The target is an NAD-dependent epimerase/dehydratase domain-containing protein from Alphaproteobacteria.

Target sequence: MAERLAWDIAAREGLRLTTINPSFILGPPLDDRFGSSVGLVRRVLRGRDPMVPRLGISLVDVRDVALAHRRALERAGTVGERFAVAGGSLWLTDWGRILKEIYPRRRMPTRAAPLPILRILALFDREIRAALPAVGQMEQVASDKARRVLGIDFIAPREALIAAAGVLVSRGLV

Starting minibinder sequence: MKKWALLLSVKEKDKDGKEKEKQILFVIKNGKVIKAIEIDGGKATPLESSDFSFDVLQYKQYILEELEELK

This is the structural model for those sequences.
Amino acid sequence: MAERLAWDIAAREGLRLTTINPSFILGPPLDDRFGSSVGLVRRVLRGRDPMVPRLGISLVDVRDVALAHRRALERAGTVGERFAVAGGSLWLTDWGRILKEIYPRRRMPTRAAPLPILRILALFDREIRAALPAVGQMEQVASDKARRVLGIDFIAPREALIAAAGVLVSRGLV
Amino acid sequence: MKKWALLLSVKEKDKDGKEKEKQILFVIKNGKVIKAIEIDGGKATPLESSDFSFDVLQYKQYILEELEELK
């Protein structure tokens, strides 16, 4: 529906159109204001949750998302094409484990909460409730087309996570 | 000169915590974003900077910085 409208607008206005479909975007925020994506990193860093759901999240660094937009304008064969952009996947427990290595004095969740506990907590927490359908699954997003056509060597998901966390810690936002 | 459109599809959570896909169409001429259009529920709405979520503002700024590399 919505993508069809974008194609209709492009046809009507004579625009060349390329679609970039990122997975969960991390990477360094440019300022102190950030939304739910970087906010999840902040929640992990603050260490108020003893456990996290077993969620496997496909990640991409915002710098690669931006590069994909530039490459779409530079490269042949991009008009009328869609590009999924993703650098790889991590379990949410991996976020805590990775960041604990870097910030060992911080308390962080490194263990997955059992599903029965999550179901109880979901009665009181909308974020947990929204996550229940995906528990136990590792989201994978294939980005082979972007690697081939746009020439992107994606930043590893570990590095995107560390970059986001680094900005939050250095700017005192945790 | 011809204009280029880049459609960015992002997933954001609504007020109930449910994942919702939002689409932003960036119209680009001479390496600059000259227009941004939100596409939601089959409706196209022109966007001003104050209408973007903080995530989308960050993405737009990163995209603009990359487009400067086009010369």
């Amino acid at each position: 529906m919505a993508e069809r409208l974008a194609w209709d607008i492009a046809a009507r206005e004579g625009l060349r159109l390329t679609t970039i479909n990122p997975s969960f975007i991390l990477g360094p925020p440019l300022d102190d204001r950030f939304g739910s994506s970087v906010g999840l990193v902040r929640r992990v860093l603050r260490g108020r949750d003893p456990m996290v759901p077993r969620l496997g999240i496909s990640l991409v660094d915002v710098r690669d998302v931006a590069l994909a937009h530039r490459r779409a304008l530079e490269r042949a064969g991009t008009v009328g094409e869609r590009f999924a952009v993703a650098g790889g996947s991590l379990w949410l427990t991996d976020w805590g484990r990775i960041l604990k290595e870097i910030y060992p004095r911080r308390r962080m969740p490194t263990r997955a909460a059992p599903l029965p506990i999550l179901r109880i907590l979901a009665l009181f927490d909308r974020e947990i409730r929204a996550a229940l359908p995906a528990v136990g699954q590792m989201e994978q997003v294939a980005s082979d087309k972007a690697r081939r056509v746009l020439g992107i060597d994606f930043i590893a998901p570990r590095e995107a996570l560390i970059a986001a966390a680094g900005v939050l810690v250095s700017r005192g936002l945790v | 000169m011809k204009k280029w459109a880049l459609l960015l599809s992002v997933k954001e959570k609504d007020k109930d915590g449910k994942e919702k896909e939002k689409q932003i169409l960036f119209v680009i001429k001479n390496g600059k974003v000259i227009k941004a259009i939100e596409i939601d529920g089959g409706k196209a709405t022109p966007l001003e900077s104050s209408d973007f979520s903080f995530d989308v503002l960050q993405y737009k700024q990163y995209i603009l910085e990359e487009l400067e590399e086009l010369k």

All structures and binding changes here are computed predictions, and none has been measured.

Would changing glutamate 65 to leucine make the binder better?

Result: Probably not; predicted binding looks unchanged. Position 65 lies in the binder's helix and only grazes the target's Leu30, whether it holds a charged or a hydrophobic side chain. Elsewhere, binder Leu8 gains contact with target Ile20 and binder Asp55 a hydrogen bond to target Ser37, without a net benefit. The starting design remains the reference, the best design so far, on which the next mutant is built.

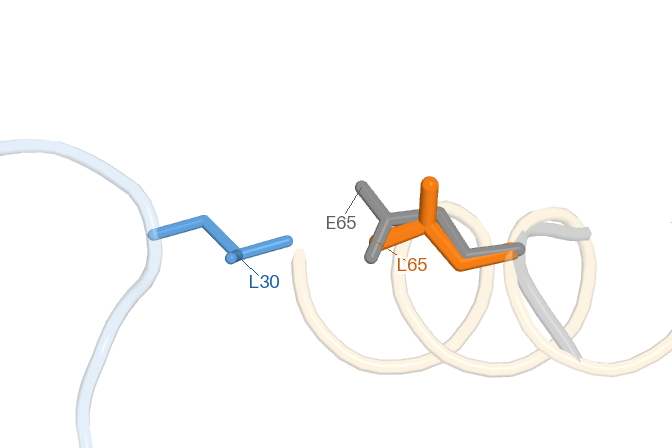
Glutamate 65 to leucine beside target Leu30, with the old side chain in gray, the new one in orange and the target in blue. Here and below, any dashes link polar atoms that lie close in one sampled model; the text goes by what most predictions agree on, which may be fewer bonds.

What happens to binding in the phenylalanine 54 to proline mutant?

Result: It is predicted to go up. Phe54, near the start of the binder's helix, rests against Arg33 and Phe34 in a target loop. Proline keeps only the contact with Phe34, so added contact does not explain the gain. Proline restricts the backbone and is often comfortable in a helix's first turn, so it may steady this end of the helix. This mutant becomes the reference.

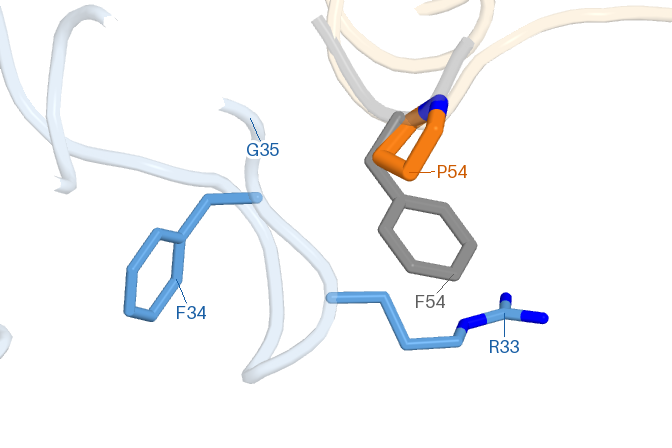
Phenylalanine 54 to proline, with target Arg33, Phe34 and Gly35.

What is the verdict on combining leucine 6 to isoleucine, leucine 8 to lysine, leucine 57 to histidine and tyrosine 59 to phenylalanine: a help, a hindrance, or neither?

Result: A large predicted hindrance. The mutant cannot be placed on the target with confidence, so its contacts are unknown. In the reference, Leu6 and Leu8 of the binder's first strand flank target His69, also touching target Leu73 and Pro22 respectively. In the binder's helix, Tyr59 lies against target Ile25 and Val62, while Leu57 has no stable contact. Burying lysine's charge at position 8 could be costly, but no single replacement can be blamed. The reference stands.

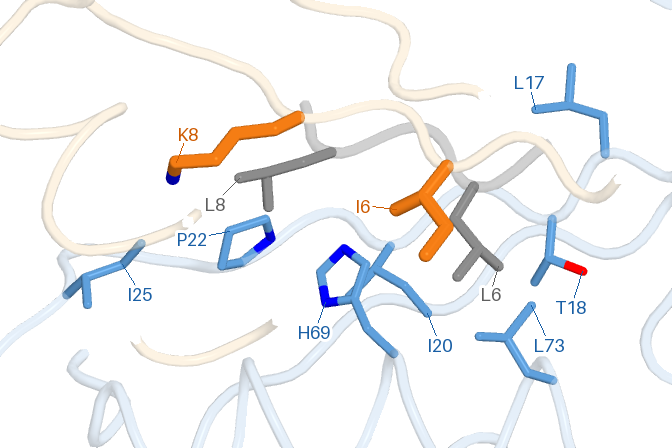
Leucine 6 to isoleucine and leucine 8 to lysine, with target residues including Ile20, Pro22, His69 and Leu73.

Does a mutant with aspartate 16 to asparagine, glutamate 21 to asparagine, isoleucine 28 to glutamate and leucine 57 to methionine bind less well than the reference?

Result: Yes, far less well in the prediction. Binder loop position 16 skims target Arg126 before and after, position 21 in the second strand loses a faint contact with target Asn21, and Met57 just reaches target Arg33. Further along the second strand, Glu28 presses against target Leu73, which Ile28 only brushed. A carboxylate beside that hydrophobic side chain is a plausible cause, though untested alone. A new salt bridge from binder Glu69 to target Arg70 does not rescue the mutant, and it is dropped.

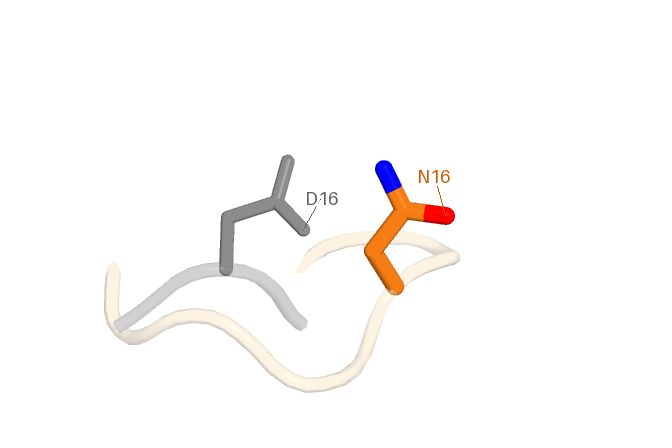
Aspartate 16 to asparagine, with the old binder laid onto the new pose and no target residue near enough to draw.

Would leucine 7 to arginine improve the binder?

Result: Probably not; predicted binding looks worse. The backbone of binder Leu7 hydrogen-bonds to Thr18 and Ile20 of a target strand, while its side chain touches target Glu3, Ala6 and Thr19. Arginine preserves the strand pairing but loses Ala6 and brings a positive charge near target Arg82. Binder Gln23 also loses its hold on target Glu3. Repulsion and a poorer fit may both contribute, and Leu7 stays.

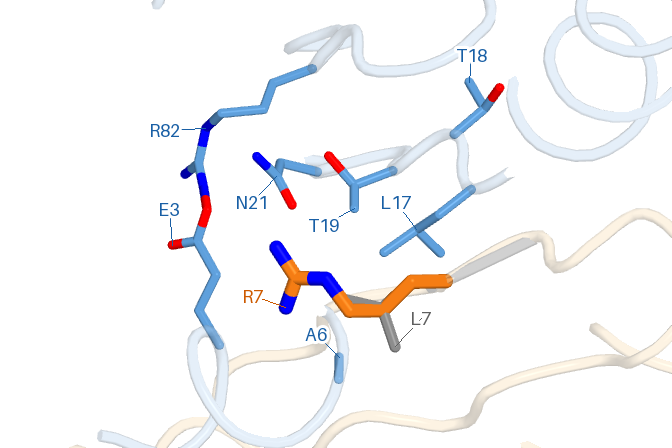
Leucine 7 to arginine, with target residues including Glu3, Ala6, Thr19 and Arg82.

What happens to binding when glutamine 23 to glutamate is paired with tyrosine 59 to phenylalanine?

Result: It is predicted to fall sharply. Position 23, on the binder's second strand, still touches target Ala2 and Glu3 and hydrogen-bonds to the Glu3 backbone, but now sets one negative charge beside another. Phe59 keeps tyrosine's contacts with target Ile25 and Val62, though it lacks the hydroxyl. Binder Asp55 loses a hydrogen bond to the backbone of target Ser36, while binder Lys15 gains one with target Arg126. Charge repulsion is a reasonable suspect, but the missing hydroxyl may matter too. Neither replacement is kept.

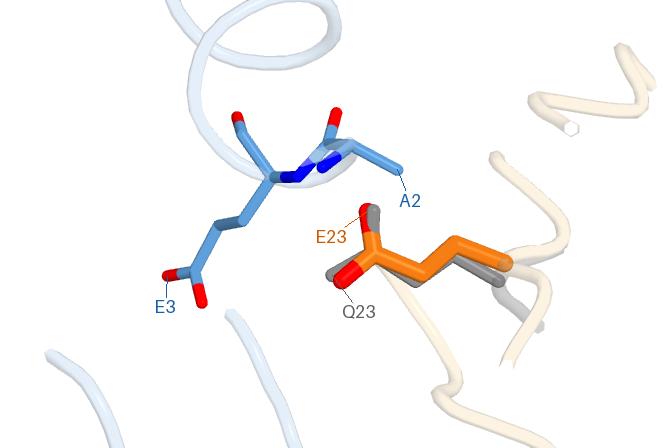
Glutamine 23 to glutamate, with target Ala2 and Glu3.

Is glutamine 61 to tyrosine a help, a hindrance, or neither for binding the target?

Result: A hindrance, by the prediction. Both side chains reach from the binder's helix to target Leu30, so the contacts do not explain the loss. The neighboring target loop carries the charged Asp31 and Arg33, and may suit a flexible polar side chain better than a rigid ring. The reference is unchanged.

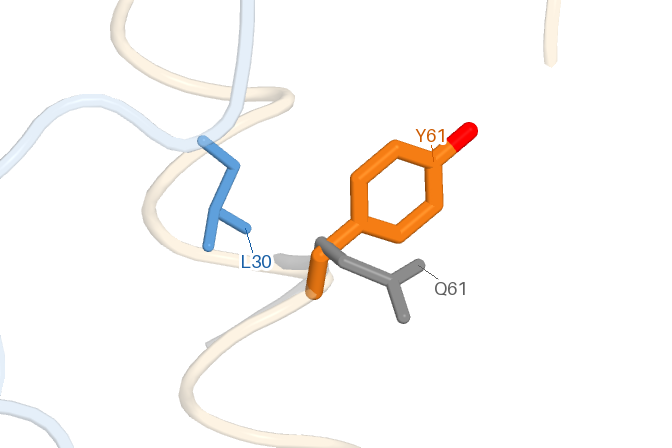
Glutamine 61 to tyrosine, with target Leu30.

Does the isoleucine 63 to methionine mutant bind less well than the reference?

Result: Yes, it is predicted to bind less well. Ile63, in the binder's helix, fits against Ala66 and His69 of a target helix. Methionine retains only His69, and binder Leu8 loses its own contact with that histidine. The compact, branched isoleucine seems to organize this cluster better than a longer, more flexible chain does. Ile63 stays.

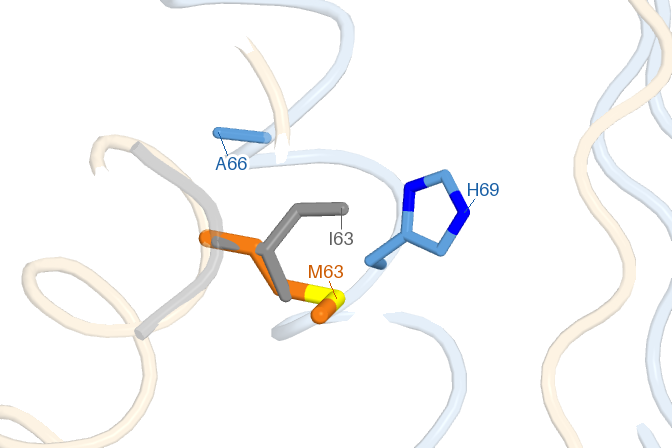
Isoleucine 63 to methionine, with target Ala66 and His69.

Would leucine 6 to tryptophan, glutamine 58 to isoleucine, tyrosine 59 to valine and isoleucine 63 to asparagine together make the binder better?

Result: Probably not; predicted binding looks far worse, and no reliable bound arrangement emerges. All four binder positions touch the target in the reference. Tryptophan adds bulk where Leu6 meets target His69 and Leu73. Isoleucine cannot make Gln58's side-chain hydrogen bonds to the backbone of target Leu30 and Arg33. Valine offers less surface to target Ile25 and Val62, and asparagine makes a hydrophobic position polar beside target Ala66. Any of these could do harm, and the whole set is discarded.

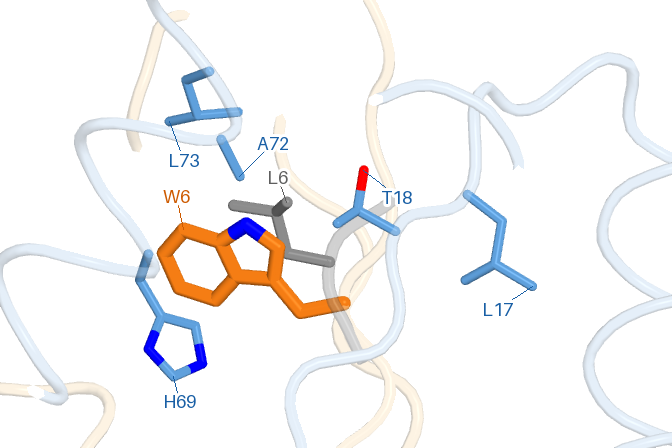
Leucine 6 to tryptophan, with target residues including Thr18, His69, Ala72 and Leu73.

What happens to binding in the leucine 57 to phenylalanine mutant?

Result: It is predicted to stay about the same. Leu57 has no lasting contact with the target, whereas phenylalanine reaches from the helix to target Arg33. Binder Leu67 also picks up target Arg70. However, binder Ser9 loses its hydrogen bond to target Asn21, and binder Gln23 no longer rests against target Glu3. The gains and losses may cancel, and the reference keeps Leu57.

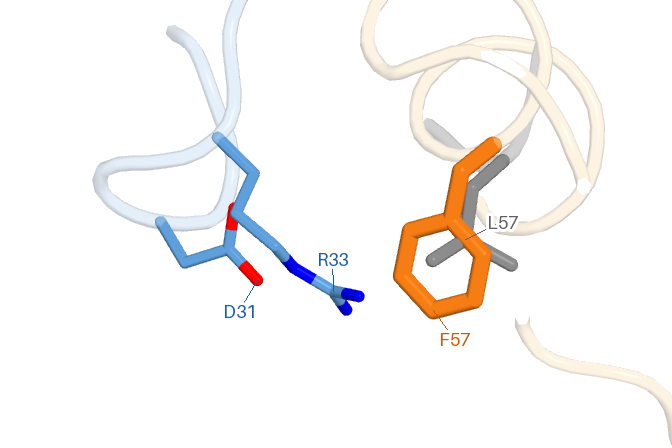
Leucine 57 to phenylalanine, with target Asp31 and Arg33.

What is the verdict on tryptophan 4 to arginine together with alanine 5 to phenylalanine: a help, a hindrance, or neither?

Result: A predicted help. Both positions lie on the binder's first strand. Arg4 keeps tryptophan's contacts with target Arg16, Leu73 and Val79, and adds hydrogen bonds to target Thr18 and Thr78 and to the backbone of Arg16 and Ala72. Its long stem can cover hydrophobic surface while its tip finds polar partners, which may offset the nearby charge of Arg16. Phe5 preserves the backbone pairing with target Arg16 and Thr18, and adds Arg16 to alanine's side-chain contacts with Leu15 and Leu17.

Binder Lys3 loses its contacts with target Leu15 and Arg16, but binder Leu8, Val10 and Phe26 gain target Ile20, Pro22 and His69 respectively. Neither replacement is tested alone, so the credit belongs to the pair. This mutant becomes the reference.

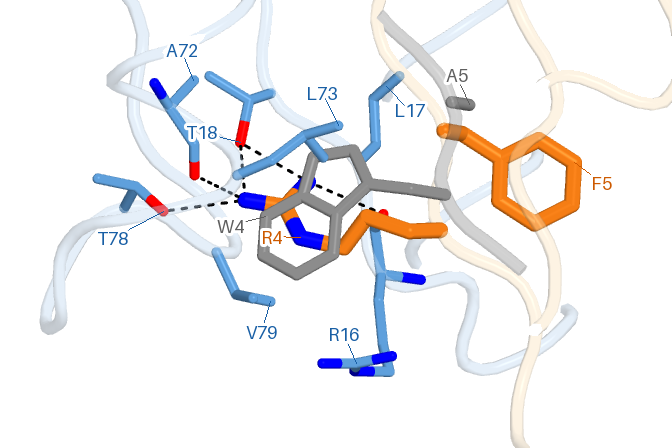
Tryptophan 4 to arginine and alanine 5 to phenylalanine, with target residues including Arg16, Leu17, Thr18, Ala72 and Thr78.

Does a mutant with lysine 2 to phenylalanine and leucine 7 to tyrosine bind less well than the reference?

Result: Yes, less well according to the prediction. Lys2, in the binder's opening loop, lies against target Arg16, which phenylalanine hardly reaches. Tyr7 keeps the strand pairing and the contacts with target Glu3 and Thr19, and adds target Ala6. The loss could come from the weaker contact at position 2 or from position 7 disfavoring larger side chains, which would also fit the arginine result there. Both replacements are dropped.

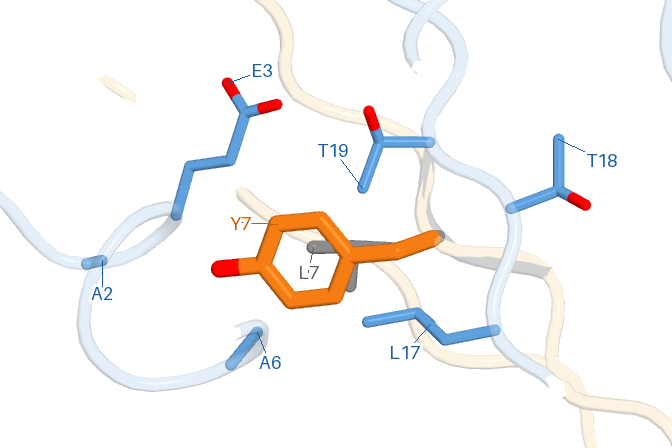
Leucine 7 to tyrosine, with target residues including Glu3, Ala6 and Thr19.

Would glycine 31 to asparagine, valine 56 to isoleucine, glutamine 61 to arginine and glutamate 69 to lysine together improve the binder?

Result: Probably, yes; predicted binding goes up. Binder positions 31, in a loop, and 56, in the helix, make no regular target contact before or after. Arg61 keeps the contact with target Leu30 and adds a salt bridge to target Asp31, despite lying near target Arg33. Lys69, late in the helix, gives up glutamate's salt bridge with target Arg70 and only grazes it. Binder Asp55 gains a hydrogen bond to target Ser37, while binder Asp16 loses a salt bridge with target Arg126. Arg61's charge pairing is an appealing explanation, and one that tyrosine could not supply, but it is not isolated. All four replacements enter the reference.

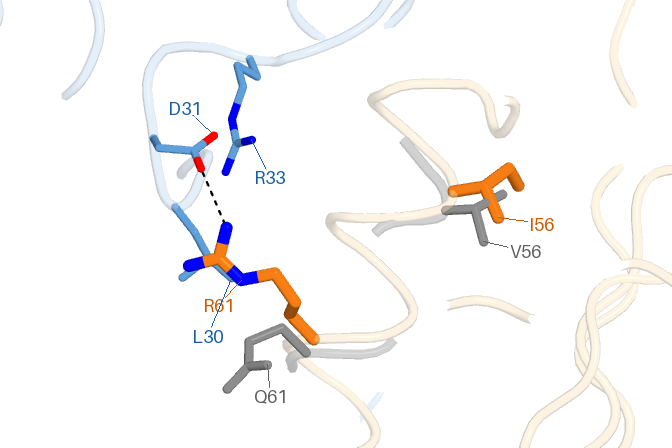
Glutamine 61 to arginine and valine 56 to isoleucine, with target Leu30, Asp31 and Arg33.

What happens to binding with arginine 4 to tyrosine, isoleucine 28 to phenylalanine, tyrosine 62 to phenylalanine and glutamate 66 to glutamine?

Result: It is predicted to go down. Tyr4 keeps much of arginine's network and reaches target Thr78, but loses the hydrogen bond to the backbone of target Arg16. Phe28 touches target Leu73 as isoleucine does. In the binder's helix, Phe62 still lies against target Leu30, Val62 and Arg63, but has no hydroxyl to bond to the backbone of target Pro28. Gln66 trades a salt bridge with target Arg70 for a hydrogen bond. Binder Asp55 also loses its bonds to target Ser37. Weaker polar anchoring may explain the decline, although the individual shares are unknown. The reference stands.

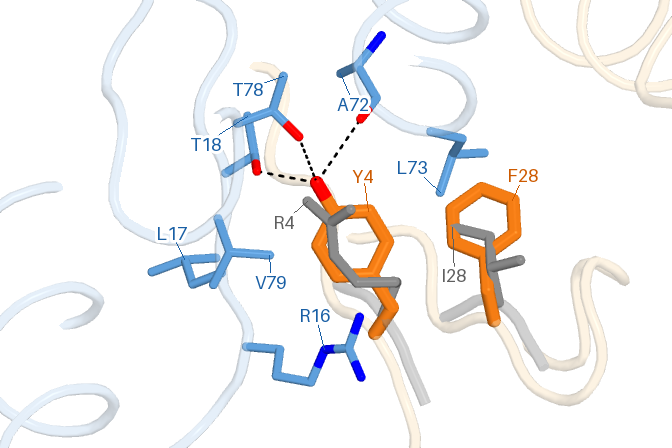
Arginine 4 to tyrosine and isoleucine 28 to phenylalanine, with target residues including Arg16, Thr18, Ala72 and Leu73.

Is lysine 13 to proline a help, a hindrance, or neither for binding the target?

Result: Neither, really; predicted binding is about the same. Lys13, toward the end of the binder's first strand, only skims target Ala130, and proline similarly skims target Ser36. This position appears to contribute little in the reference, and Lys13 is retained.

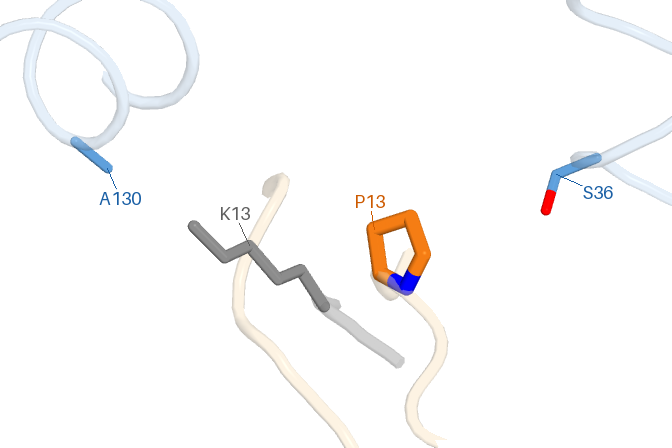
Lysine 13 to proline, with target Ser36 and Ala130.

The best design overall carries tryptophan 4 to arginine, alanine 5 to phenylalanine, glycine 31 to asparagine, phenylalanine 54 to proline, valine 56 to isoleucine, glutamine 61 to arginine and glutamate 69 to lysine. It is predicted to bind far better than the starting design, with a confidently modelled interface.

Final sequence: MKKRFLLLSVKEKDKDGKEKEKQILFVIKNNKVIKAIEIDGGKATPLESSDFSPDILQYKRYILEELEKLK

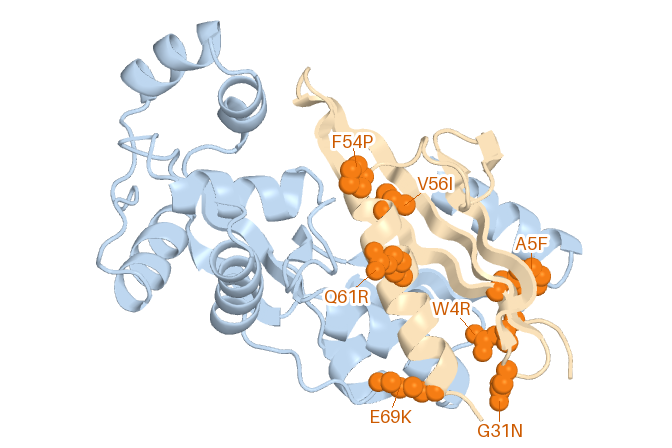
The whole final complex, with the target in pale blue, the binder in pale orange and the side chains that differ from the start as orange spheres.

The predictions favor a binder that grips this target with a strand and a helix. Binder positions 5, 7 and 9 pair backbone to backbone with target Arg16, Thr18 and Ile20. Along that strand, the favored side chains are Arg4 for combined packing and hydrogen bonding, its partner Phe5 over target Leu15 and Leu17, and leucines at 6, 7 and 8. Binder Leu6, Leu8, Phe26, Ile28 and Ile63 form a hydrophobic cover around target His69 and Leu73.

In the binder's helix, the predictions favor proline at 54 and retain Asp55, Gln58 and Tyr62 as hydrogen-bonding partners for the target stretch from Pro28 to Ser37. Tyr59 covers target Ile25 and Val62, while Arg61 and Glu66 meet the opposite charges of target Asp31 and Arg70. Much of this support comes from combined replacements, so individual preferences remain inferences.

The predictions disfavor arginine at binder position 7, tyrosine at 61 and methionine at 63. More tentatively, they argue against charges at 8 or 28, an acid at 23 beside target Glu3, and removing the tyrosine hydroxyls at 59 and 62. Single replacements at the peripheral binder positions 13, 57 and 65 bring no predicted gain.